User: The target is an SCP2 domain-containing protein from Actinomycetota.

Target sequence: MATVDECRVALRKLGEQFDEVDQASRSKHVVERSISCHIRDLGVTFYGRIHHGGLGPFDDSPPAGGGPAEVKLTIGSDDLVSLVNGELDMGRAVFSGRVKIDASFGDLLRLRKLL

Starting nanobody: ELQLVESGGGLVQAGGSLTVSCAASGRPLSGYDVGWSRQAPGKERELVAGIRTDGRTNYADSVKGRFTISRDNAKNTLYLQMNSLKPEDTAMYYCAAIGWVRDPRGPNGLAEYWGQGTQVTVSG

A model of the two together, with the target as the first chain:
């Protein structure tokens, strides 16, 4: 079981990996979206944003607008760390139910172009 | 292999109604998030409506309150009911499906499927 702080580090790394995606591809396909990551076994939720300039930063305060995030992830603490470290394949994890992605149909199509 | 075929397009007067259908074959549609996109001449393809495996729906702002997406899993068919049609709704309408699969040729595991489209023309 990873700690809350380890999950924060993992999410920061995820944002850094997102920054490495081709800038032209991100500008063409990325739409401004709120994102949340619920850590199943710790009972905490981190909030951030997807935008042209990147992904994140994440914190544990819900956005000021108050509604649920437009893209919602649910994952275990160890799985989040493994995913960011390249030790867990996203497709396999979603297929097996280890990662749950809750997004609109359109947002799933856009995510496919970035993954 | 999931295959999608749209039908039901045609010419309709502004203010009228039309339903387009998307028949799925090869795989059960219930395992996919599905939806409709449209493309007018000279414009980019735009998401119109989607329905998730859990039944939740999403709509583009331009069609909210006028269009209704639905799915009949027993008939393996996706529907789009279009009411209060406007000339701006004129477009080729495409059915699409997306799902997480183990596809050896899809390294991210997220596959998408598209139909060939059905034309909807709204005359004023």

Expert: Every structure and every effect on binding described here is computed, not measured.

User: Numbering each chain sequentially, what does G to K at position 35 of the binder do?

Expert: G35, in CDR1, grazes target F105. The candidate scores far below the starting design and has no reliable pose. Lysine probably cannot fit so close to that ring.

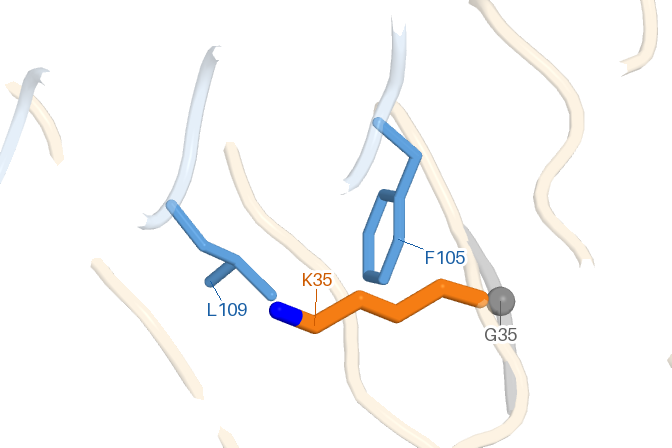
G to K at position 35, overlaid on the earlier pose, with the old residue gray, the new orange, and target F105 and L109 blue. These views use one predicted model apiece and draw its polar contacts as dashes; a bond that most other predictions lack is treated as absent in the text.

User: What about V to L at position 34 with W to F at position 100?

Expert: V34 brushes target F105, while W100 in CDR3 lies against target M90, G91, V94 and I101. This pair scores below the incumbent, still the starting design. Its placement is uncertain, but a smaller ring may cover that hydrophobic patch less well.

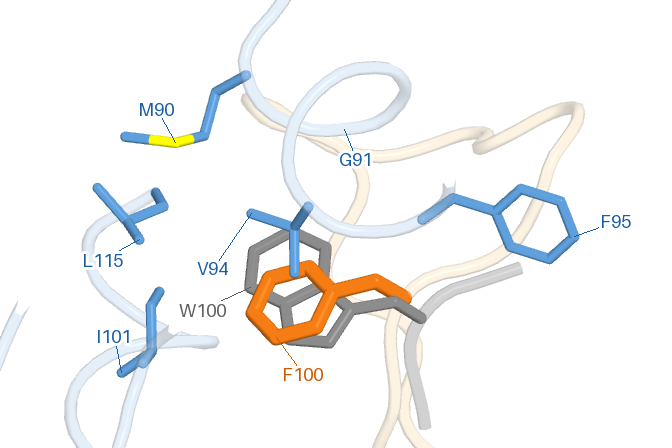
W to F at position 100, near target M90, V94 and I101.

User: And R to K at position 52 with L to D at position 110?

Expert: R52, in CDR2, forms a salt bridge with target D102 and hydrogen bonds to the backbone of target I101 and A103. L110, in CDR3, holds target R112 through packing and a backbone hydrogen bond. The candidate scores below the incumbent, without a dependable pose. Lost hydrogen bonds or lost hydrophobic packing could be responsible.

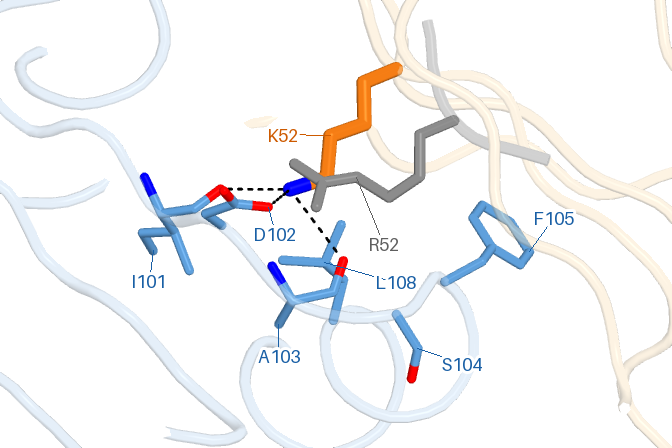
R to K at position 52, near target I101, D102 and A103.

User: R to Y at position 52, alone?

Expert: Replacing the same arginine beside target D102 scores below the incumbent. No clear pose emerges, though tyrosine may suit those polar partners poorly.

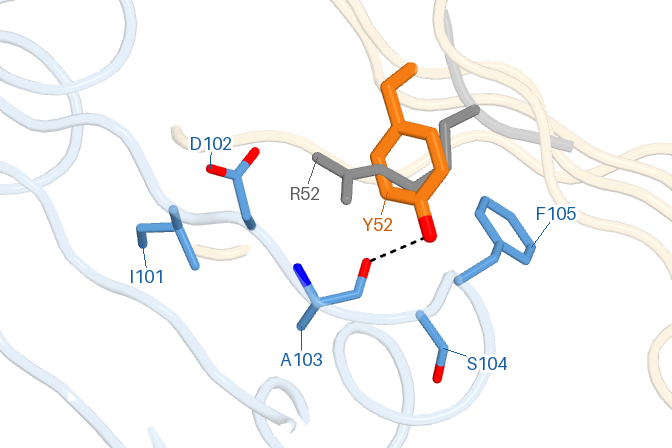
R to Y at position 52, near target D102 and A103.

User: How about V to A at position 34 with V to T at position 101?

Expert: These valines lightly touch target F105 and F95, respectively. The pair scores above the incumbent and is kept. A34 still grazes target F105, and T101 brushes target G91. Binder L110 gains packing against target L111, while binder N58 loosens from target S104. A subtle repositioning may help, but neither mutation can take sole credit.

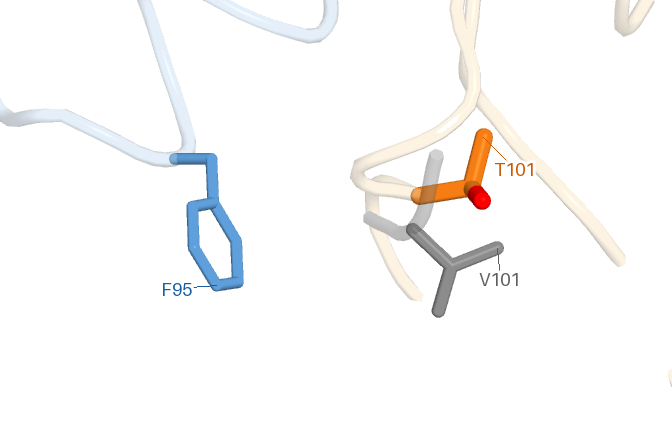
V to T at position 101, near target F95.

User: P to E at position 104?

Expert: Binder P104, in CDR3, has no lasting target contact. The candidate scores below the incumbent. Glutamate finds no partner either, and binder L110 loses its packing against target L111, so proline may help shape the loop.

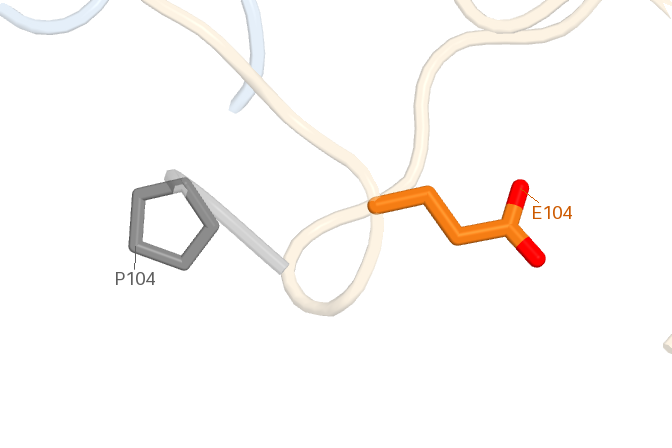
P to E at position 104, with the old binder overlaid on the new pose.

User: N to R at position 58 with I to W at position 98?

Expert: N58, in CDR2, skims target S104, and I98, in CDR3, nestles against target F105, L108 and L109. Together the mutations score far below the incumbent, leaving no trustworthy pose. Tryptophan may overcrowd that hydrophobic site, although arginine could contribute.

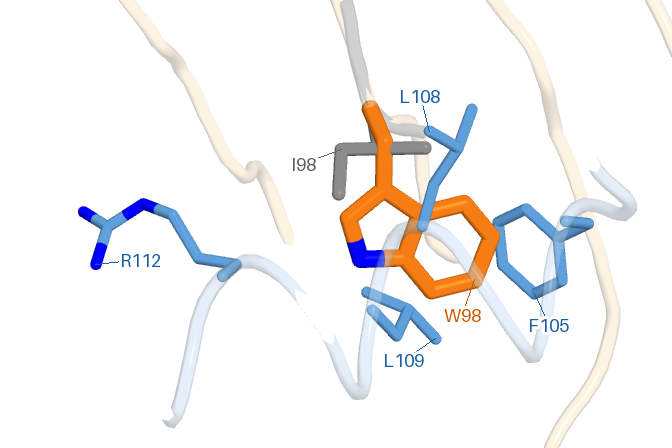
I to W at position 98, overlaid on the earlier pose, near target F105, L108 and L109.

User: I to F at position 98 with E to M at position 112?

Expert: I98 occupies that same site, while binder E112 rests against target L109 and R112 and forms a salt bridge with target K113. This candidate scores far below the incumbent and cannot be placed reliably. Aromatic bulk and the lost negative charge are both plausible causes.

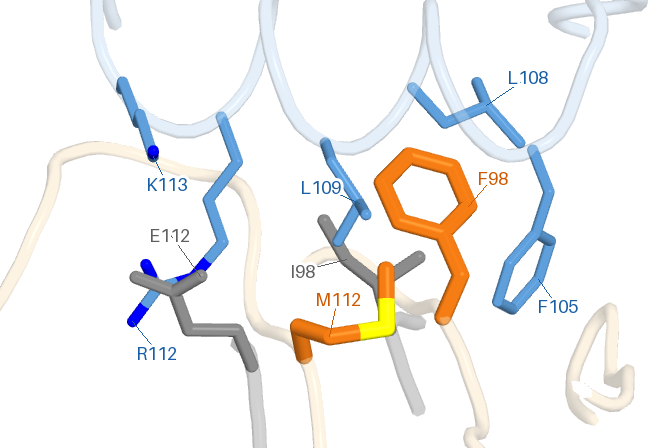
I to F at position 98 and E to M at position 112, near target F105, L109, R112 and K113.

User: What does N to G at position 108 do?

Expert: Binder N108, in CDR3, just reaches target G91. Glycine scores above the incumbent and carries forward. It grazes target M90, G91 and L115, and binder P107 now packs against target L115. Removing the side chain may let the loop settle closer.

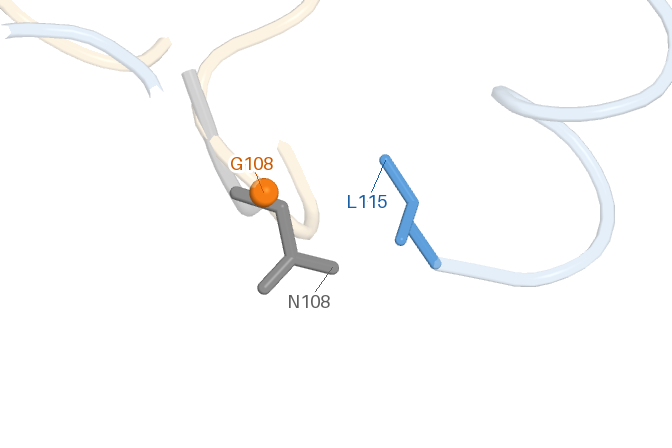
N to G at position 108, near target L115.

User: T to V at position 101 with R to P at position 102?

Expert: T101 brushes target G91, R92 and F95, and binder R102 leans on target F95. Scoring above the incumbent, this candidate replaces it. V101 makes only light contact, P102 packs against target R92 and F95, and binder D33 gains packing against target F105. Removing a positive charge near target R92 may help, though that mutation is not isolated.

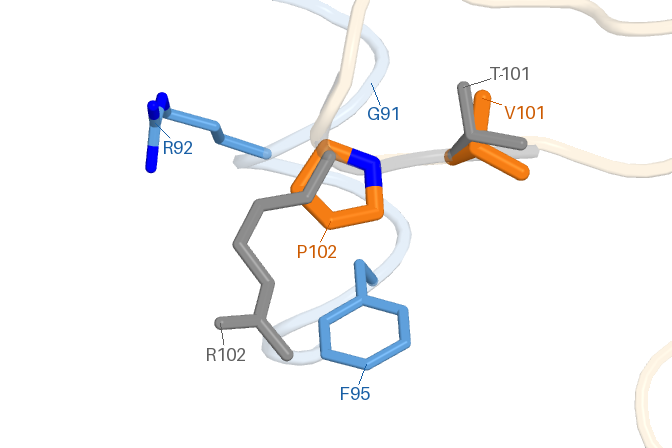
T to V at position 101 and R to P at position 102, near target G91, R92 and F95.

User: R to Q at position 52 with V to T at position 101?

Expert: R52 now pairs with target D102 and lies against target A103 and S104, while V101 skims target G91 and R92. The candidate scores above the incumbent, so both mutations stay. Q52 hydrogen-bonds to target D102 and the A103 backbone, and T101 keeps the same light contacts. Neutral hydrogen bonding apparently can replace this salt bridge, but the gain belongs to the pair.

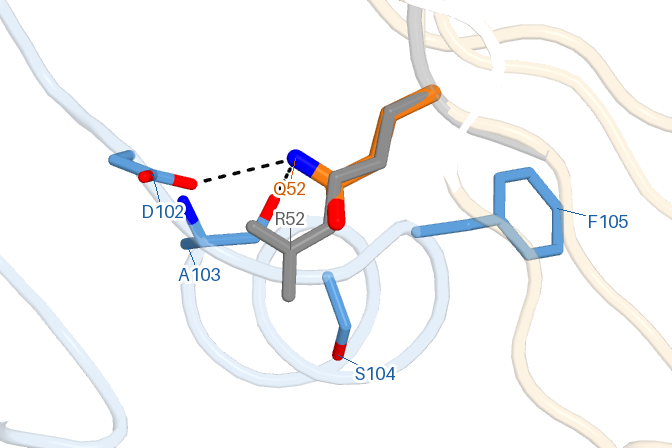
R to Q at position 52, near target D102, A103 and S104.

User: P to I at position 107 with G to T at position 109?

Expert: In CDR3, P107 rests on target L115 and G109 grazes target G91. The result scores far below the incumbent. I107 only brushes target D89, and T109 has no stable partner. Two branched side chains may distort a turn shaped by proline and glycine.

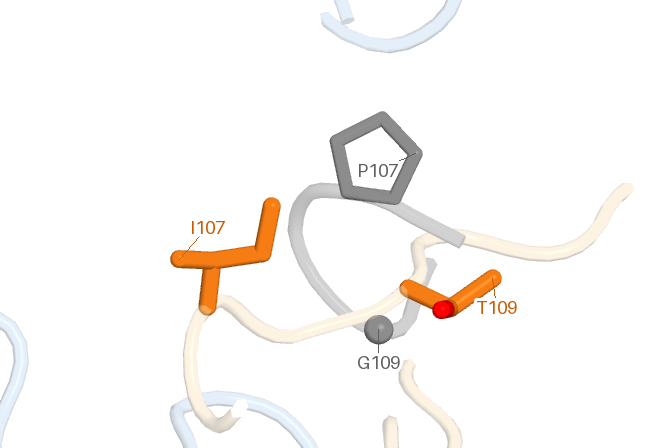
P to I at position 107 and G to T at position 109, with the old binder overlaid on the new pose.

User: How about L to K at position 110?

Expert: Binder L110 packs against target L111 and R112, with a backbone hydrogen bond to the latter. Lysine scores far below the incumbent. It holds no steady contact, and binder Q52 trades its hydrogen bonds for one to the backbone of target I101. A positive charge probably suits neither the hydrophobic surface nor the nearby arginine.

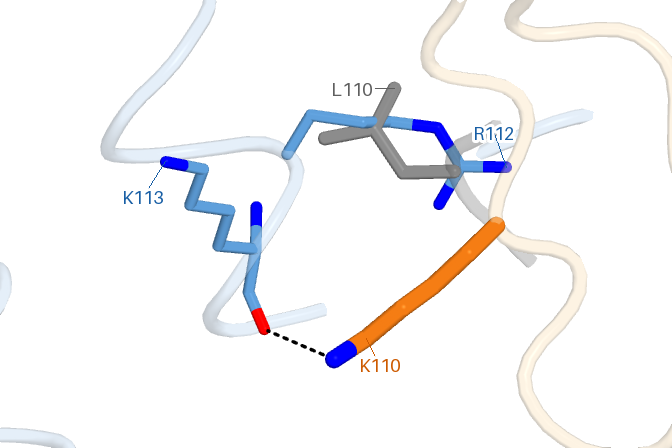
L to K at position 110, near target R112 and K113, with the old binder overlaid on the new pose.

User: Q to Y at position 52 with P to I at position 102?

Expert: Q52 hydrogen-bonds to target D102 and A103, and binder P102 sits against target R92 and F95. This pair scores far below the incumbent, with no convincing pose. The earlier tyrosine result makes position 52 a suspect, without clearing isoleucine.

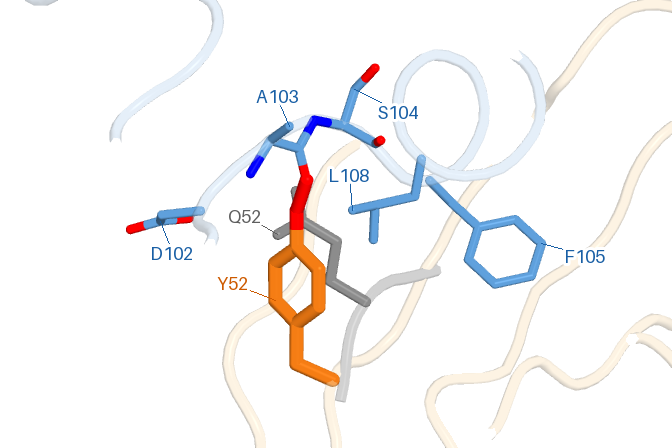
Q to Y at position 52, near target D102, A103 and S104.

User: R to G at position 56 with L to I at position 110?

Expert: R56, in CDR2, forms a salt bridge with target D102 near the like-charged target K72, and L110 holds target L111 and R112. The candidate scores far below the incumbent, and its pose is unresolved. The missing bridge, isoleucine's different branching, or both could explain it.

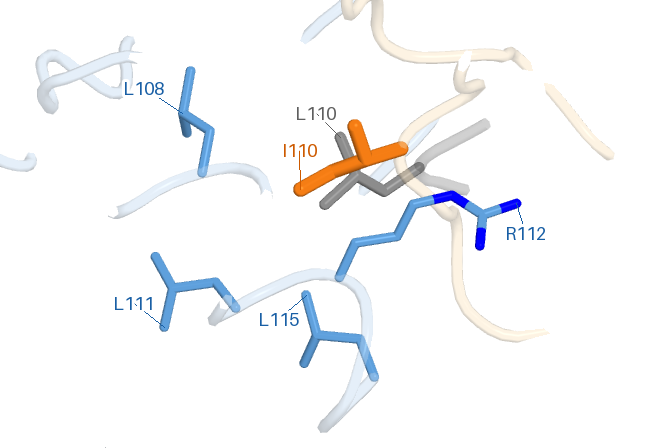
L to I at position 110, near target L111, R112 and L115.

User: W to F at position 100, by itself?

Expert: W100 covers target M90, G91, V94, I101 and L111. Phenylalanine scores below the incumbent. It no longer packs against target G91 or L111, and binder Q52 and R56 lose their bonds to target D102. The larger ring likely fills this patch better.

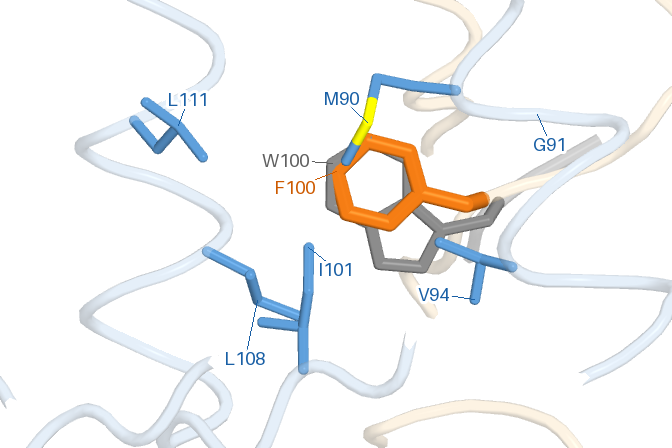
W to F at position 100, near target M90, G91, V94, I101 and L111.

User: G to V at position 106?

Expert: Binder G106, in CDR3, makes no persistent target contact. The mutation scores above the incumbent and is kept. Valine makes none either, while binder W100 and P107 lose packing against target M90 and L115, respectively. The contacts do not explain this gain.

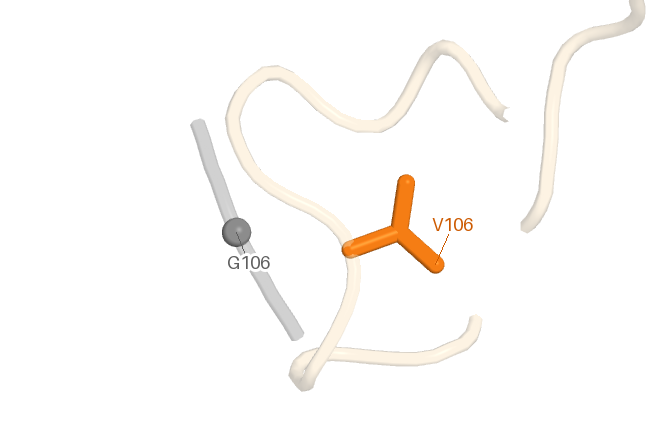
G to V at position 106, with the old binder overlaid on the new pose.

User: G to N at position 109?

Expert: Binder G109 lightly touches target G91. Asparagine scores below the incumbent, even though it packs against that residue and binder W100 regains target M90. The loop may need glycine's backbone freedom here.

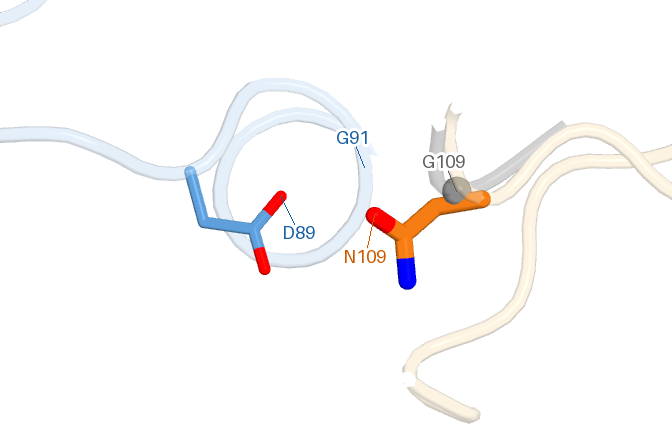
G to N at position 109, near target D89 and G91.

User: Which design is best overall, and what does this target want?

Expert: The candidate that adds V106 is best, scoring far above the start with a confidently predicted interface. It differs from the start by A34, Q52, T101, P102, V106 and G108.

Its sequence: ELQLVESGGGLVQAGGSLTVSCAASGRPLSGYDAGWSRQAPGKERELVAGIQTDGRTNYADSVKGRFTISRDNAKNTLYLQMNSLKPEDTAMYYCAAIGWTPDPRVPGGLAEYWGQGTQVTVSG

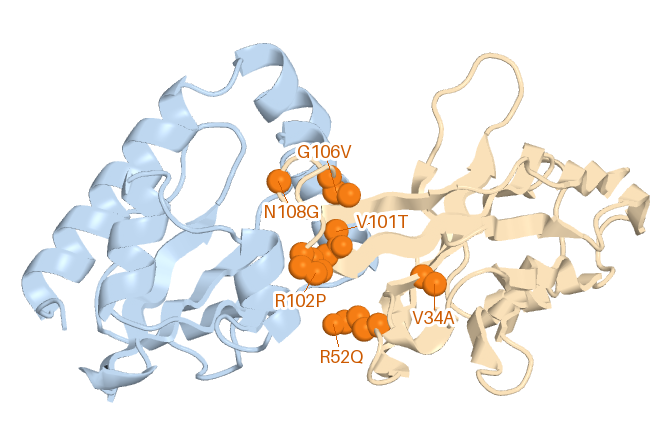
The final complex, with the target pale blue, the binder pale orange and the changed side chains as orange spheres.

The predictions favor a hydrophobic core with polar edges. Binder L47, A96, I98 and W114, joined by D33, cover the target helix around F105, L108 and L109. A large aromatic, binder W100, meets target V94, I101 and L111, while binder L110 holds target L111, R112 and L115. At the edges, binder Q52 and R56 offer a hydrogen bond and a salt bridge to target D102, binder P102 fits against target R92 and F95, and binder E112 lies against target R112. Within CDR3, the favored loop has proline at 104, valine at 106 and glycine at 108 and 109.

For predicted binding, avoid lysine at binder position 35, tyrosine at 52, a smaller ring at 100 and charge at 110. Aromatics at 98 also look unfavorable, though that evidence comes only from paired mutations.